# Designing a nanobody against epoxyqueuosine reductase QueH

Target, QueH from Clostridia: MNEEYKGQKWLLHQCCGPCSMWPLDTLLHAGVDVTLLFFNPNIHPNMEWRRRMENASKAAAYYEIPLIVNPLCVPSAWRERANDGAGRCRFCYRVRLEHLAKVAHRLGIKYVSTTLLVSPWQNRDVLIEEGRRACEPYSIEFVPCDWRNGYRRGQQMAKEIGLYRQKYCGCILSLEASDFYEKIAREHDTLVLQDTLTRCDRSRLVSDGVFDEAVV

Starting nanobody, numbered sequentially: QVQLVESGGGLVQAGGSLRLSCAASGFTISKYSMAWFRRAPGKEREFVAAIHWKSSLTFYTDSVKGRFTISRDHAKNTVSLQMNSLRPEDTAVYYCAALGLSIITSEEEFYDYWGQGTRVTVSA

All structures and binding effects here are computed predictions, presumably reasonable but not measured.

## Trial 1: I104R+E109W

Problem. In the binder's CDR3, I104 pairs backbones with target L67 and lies against I68, while E109 forms a salt bridge with target R204. How does I104R+E109W affect complex formation?

Solution. It is predicted to be strongly disfavoured, so the starting design remains the parent, the best so far. No reliable pose emerges. Charge at a hydrophobic contact and loss of the salt bridge are both plausible causes.

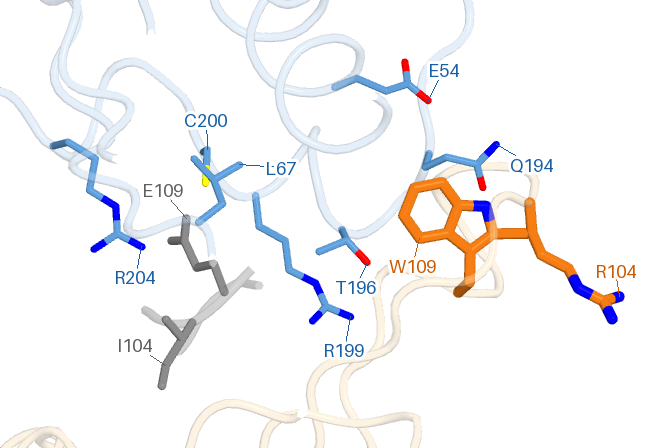
I104R+E109W overlaid on the parent's pose, with old side chains gray, new ones orange and target residues, including L67 and R204, blue. Here and below, any dashes link polar atoms that lie close in one sampled model; the text goes by what most predictions agree on, which may be fewer bonds.

## Trial 2: L101V+Y111R

Problem. Binder L101 grazes target T196, and Y111's backbone hydrogen-bonds to target R199. Is L101V+Y111R an improvement?

Solution. No, it is a large predicted step backward, and the parent stays. The binder cannot be placed reliably; its new arginine may repel target R199.

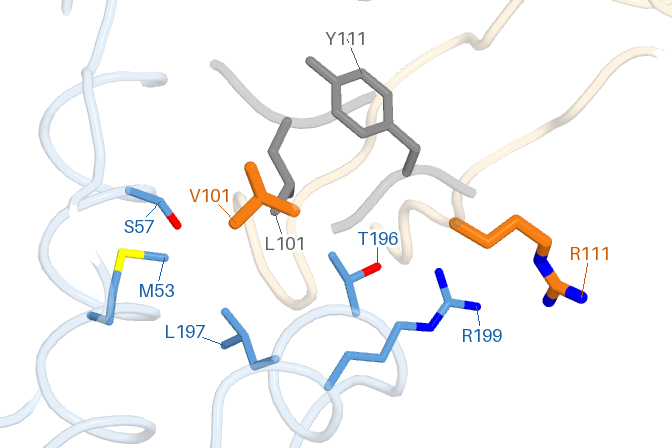
L101V+Y111R overlaid on the parent's pose, with target T196 and R199.

## Trial 3: H52N+I104R

Problem. Binder H52, in CDR2, rests on target P66, and I104 lies along target L67 and I68. Is H52N+I104R an upgrade?

Solution. No, it is a steep predicted downgrade with no dependable pose, and is dropped. This second loss involving I104R hints that arginine suits the hydrophobic site poorly.

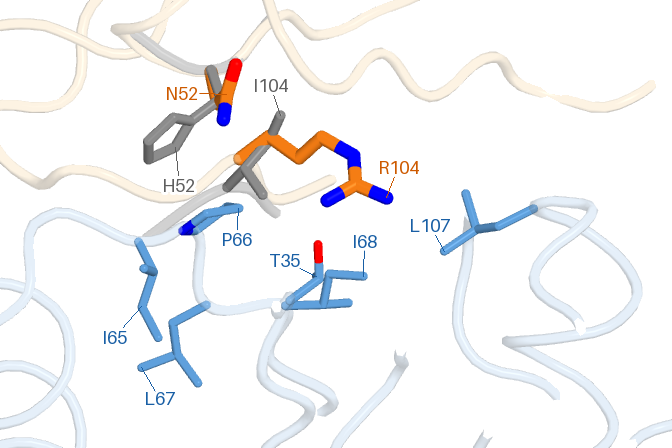
H52N+I104R overlaid on the parent's pose, with target P66, L67 and I68.

## Trial 4: T105W+S106M

Problem. Binder T105 hydrogen-bonds to the backbone of target V69, and S106 touches target V215. What does T105W+S106M do to complex formation?

Solution. It is predicted to be heavily disfavoured, so neither substitution is kept. The geometry is uncertain, but two larger side chains may crowd the loop against the target.

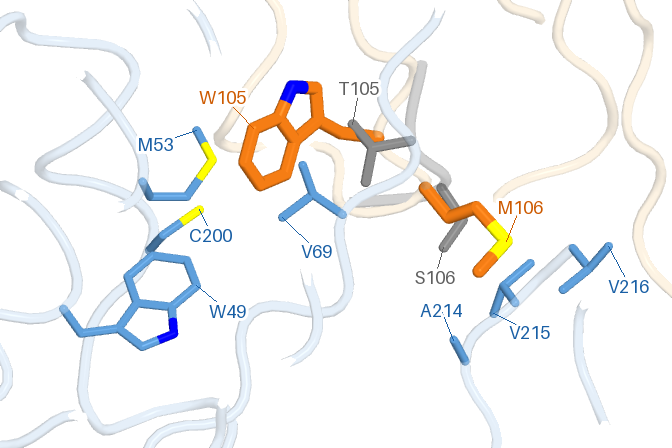
T105W+S106M overlaid on the parent's pose, with target V69 and V215.

## Trial 5: I103V+S106F

Problem. Binder I103 nestles between a target helix (M53, S57) and strand (V69), while S106 meets target V215. Does I103V+S106F improve on the parent?

Solution. No, predicted binding is far worse, and the parent stands. No trustworthy pose results. Valine may underfill the hollow, or phenylalanine may be too bulky to replace serine.

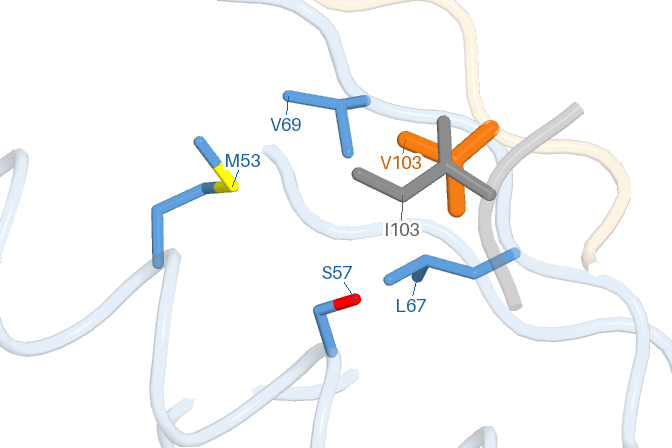
I103V with target M53, S57 and V69.

## Trial 6: K54Q+Y111F

Problem. Binder K54, in CDR2, forms a salt bridge with target E64, and Y111's backbone bonds to target R199. Is K54Q+Y111F an upgrade?

Solution. No, it is a large predicted downgrade and is discarded. With no reliable pose, the cause is conjecture: glutamine gives up the charge pair, though the lost tyrosine hydroxyl could also matter.

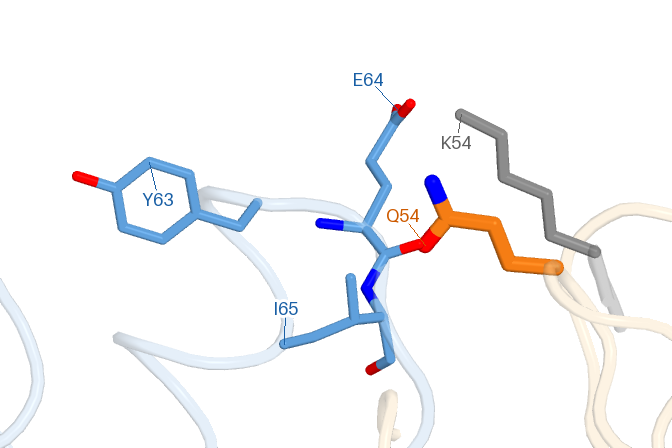
K54Q overlaid on the parent's pose, with target E64.

## Trial 7: H52F+F110Y

Problem. Binder H52 touches target P66, and F110, in CDR3, sits among target M53, V69, P71, T196 and C200. How does H52F+F110Y affect complex formation?

Solution. It is predicted to be disfavoured, and the parent stays. F52 touches target I65 and P66. Y110 gains a hydrogen bond to the backbone of target L197 but leaves M53 and C200. Binder S55 and I103 lose target P66 and M53, respectively. The new bond may not repay the lost packing.

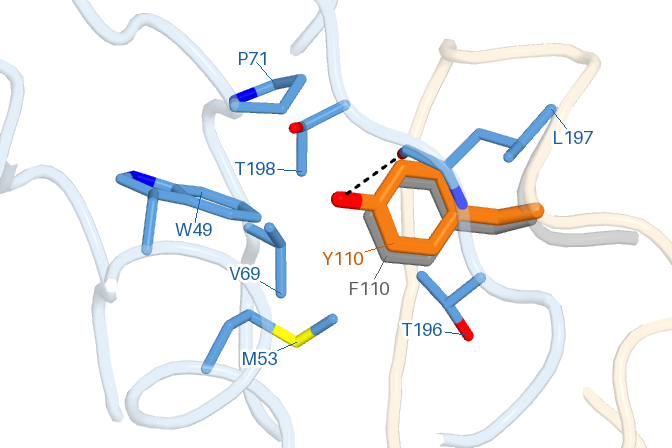
F110Y with target M53, P71 and L197.

## Trial 8: S55H+L99D

Problem. Binder S55, in CDR2, lies against target P66, and L99, in CDR3, brushes target T196. Is S55H+L99D an improvement?

Solution. No, it is a major predicted setback, with no credible pose, and is dropped. Histidine may crowd the proline, or aspartate may unsettle CDR3 by replacing a hydrophobic side chain with a charge.

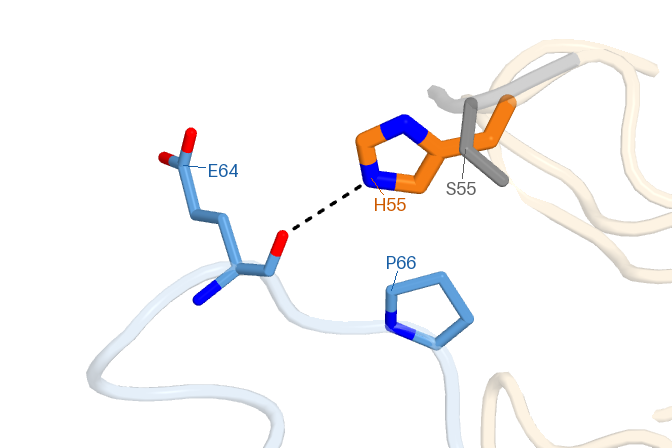
S55H with target E64 and P66.

## Trial 9: S102G+S106G

Problem. Binder S102 touches target A60 and A61 and hydrogen-bonds to the backbones of target I65 and L67. S106 meets target V215. Is S102G+S106G an upgrade?

Solution. No, it is a severe predicted downgrade, leaving the parent unchanged. The pose is unresolved; two glycines remove side-chain contacts and may make CDR3 too flexible.

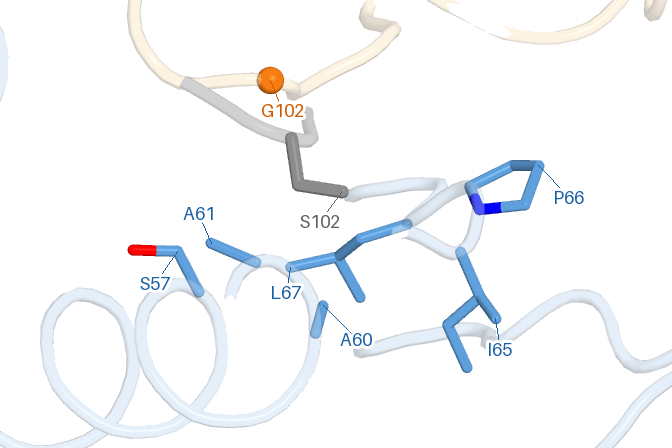
S102G with target A60, A61, I65 and L67.

## Trial 10: I103T+D112G

Problem. Binder I103 contacts target M53, S57 and V69, and D112 hydrogen-bonds to target T196. What does I103T+D112G do to complex formation?

Solution. It is predicted to be strongly disfavoured, and neither substitution is kept. No dependable pose shows why, but threonine brings polarity to a largely hydrophobic site, and glycine removes a hydrogen-bonding side chain.

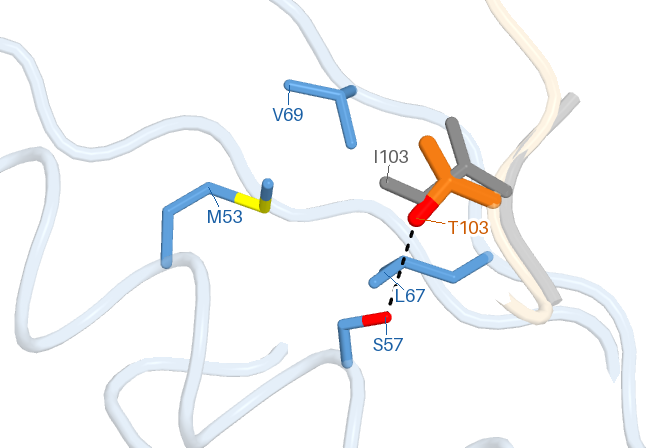
I103T with target M53, L67 and V69.

## Trial 11: S102N+T105I

Problem. Binder S102 sits by target A60 and A61, bonding to the backbones of I65 and L67. T105 bonds to the backbone of target V69. Is S102N+T105I an improvement?

Solution. Yes, predicted binding improves, and this variant becomes the parent. N102 keeps target A61 and trades its backbone bonds for a hydrogen bond to target S57. I105 lies against target V69 and P71. Binder I103 exchanges target M53 for L67, F110 gains target W49, and binder W53 and K54 lose their packing against target E64. Asparagine's longer reach or isoleucine's fit to a nonpolar patch could explain the gain; neither is tested alone.

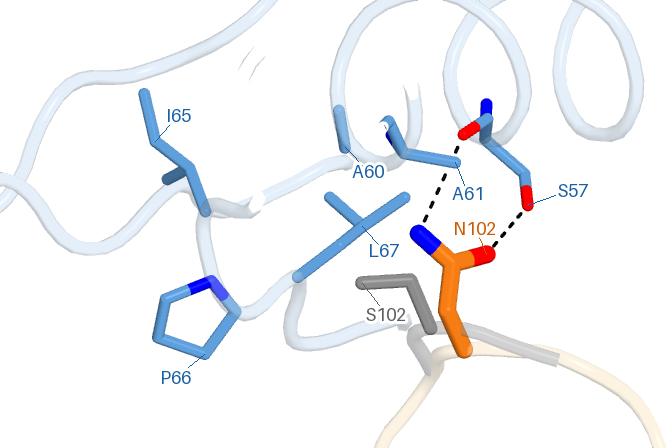
S102N with target S57, A61 and I65.

## Trial 12: E107D+F110I

Problem. In the new parent, binder E107 touches target P71 and R199, and F110 rests on target W49 and P71. Is E107D+F110I an upgrade?

Solution. No, it is a large predicted downgrade and is discarded. D107 forms salt bridges with target R199 and R202, I110 shifts to target T196 and L197, and binder K54 again lies against target E64. Neither new residue reaches target W49 or P71, so the lost ring packing may outweigh the added charge pairs.

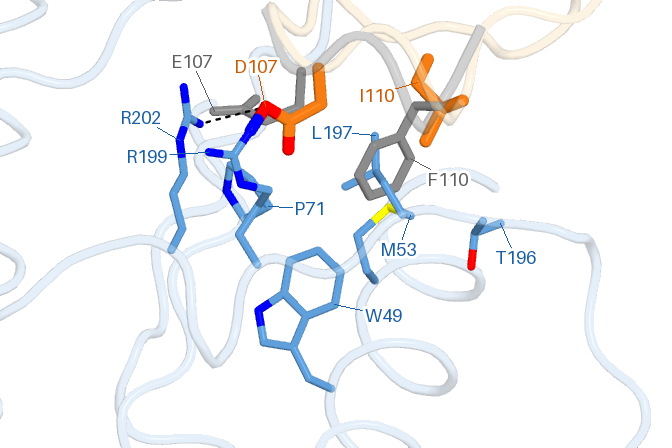
E107D+F110I with target W49, P71, R199 and R202.

## Trial 13: H52I+E109W

Problem. Binder H52 rests on target P66, while E109 now only skims target L197 and R202. How does H52I+E109W affect complex formation?

Solution. It is predicted to be strongly disfavoured, so the parent stands. I52 keeps target P66, W109 lies against target R199, and F110 gains target T196. However, binder F47, L57 and K65 lose contacts with target V215, I68 and R106, respectively. The new shapes may shift the binder and loosen that flank.

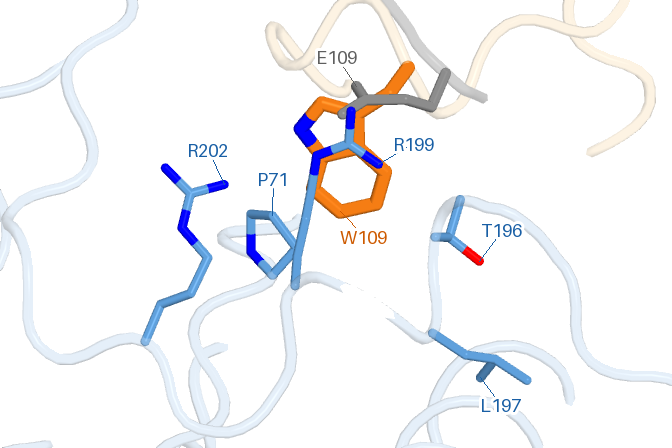
E109W with target L197, R199 and R202.

## Trial 14: F59Y+E107D

Problem. Binder F59, in CDR2, contacts target I68, V103, L107, V215 and V216. Binder E107 touches target P71 and R199. Does F59Y+E107D improve on the parent?

Solution. Yes, it is a predicted improvement and becomes the parent. Y59 hydrogen-bonds to target R106 and lies against it and L107, while D107 forms a salt bridge with target R204. Binder L99 and L101 settle against target T196, with L101 also reaching target L197, although binder F47 loses target V215.

Tyrosine keeps a ring while adding a polar partner for arginine, and the shorter acid may place its charge better. Either could drive the gain. Since E107D is tolerated here, F110I looks the likelier liability in trial 12.

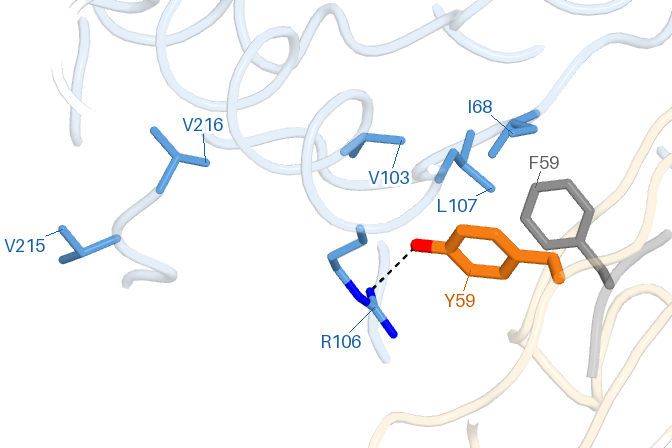
F59Y with target I68, R106 and L107.

## Trial 15: H52W+I104L

Problem. Binder H52 touches target P66. I104 pairs backbones with target L67 and V69 and lies against I68. Is H52W+I104L an upgrade?

Solution. No, it is a predicted downgrade, and the parent stays. W52 spreads across target E64, I65 and P66, L104 keeps the same contacts, and binder Y59 loses target L107. These small changes do not clearly explain the result.

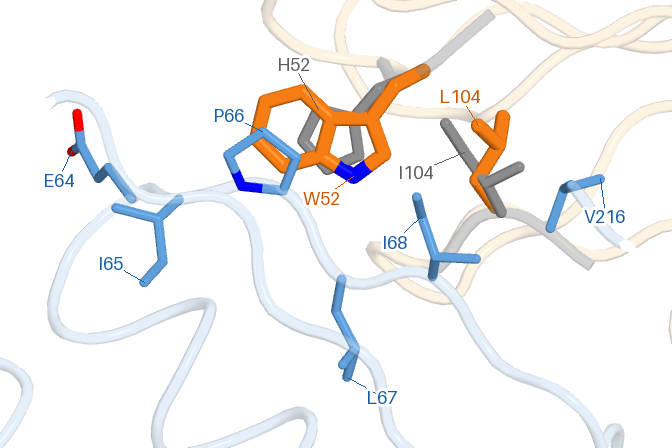
H52W+I104L with target E64, I65, P66 and I68.

## The final design and what the target wants

The best design is that of trial 14, carrying F59Y+S102N+T105I+E107D. It is predicted to bind far better than the start, with moderate confidence in the modelled interface.

Final sequence: QVQLVESGGGLVQAGGSLRLSCAASGFTISKYSMAWFRRAPGKEREFVAAIHWKSSLTYYTDSVKGRFTISRDHAKNTVSLQMNSLRPEDTAVYYCAALGLNIIISDEEFYDYWGQGTRVTVSA

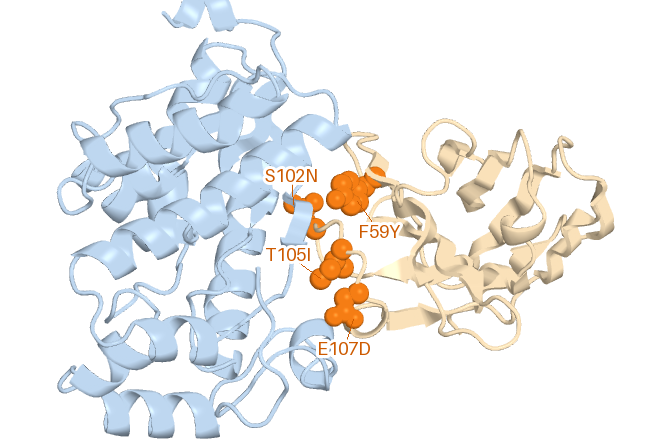
The final complex, with the target pale blue, the binder pale orange and the side chains of F59Y+S102N+T105I+E107D as orange spheres.

The predictions favour a CDR3 that pairs backbones with target L67 and V69 through binder I104, flanked by hydrophobic I103 and I105. An aromatic F110 covers target W49 and P71, and polar N102 ends up bonded to the backbone of target I65.

Around this core, they favour complementary charges: binder K54 for target E64, and binder D62, D107 and D112 for target R106, R204 and R199, respectively. Binder Y59 offers target R106 both a ring and a hydrogen bond. H52 is best left on target P66, since every variant replacing it fares worse.

The predictions argue against shrinking binder I103, putting arginine at 104 or tryptophan at 109, replacing S106 or F110, and adding glycines to CDR3. Every trial pairs two substitutions, so these single-position preferences remain inferences.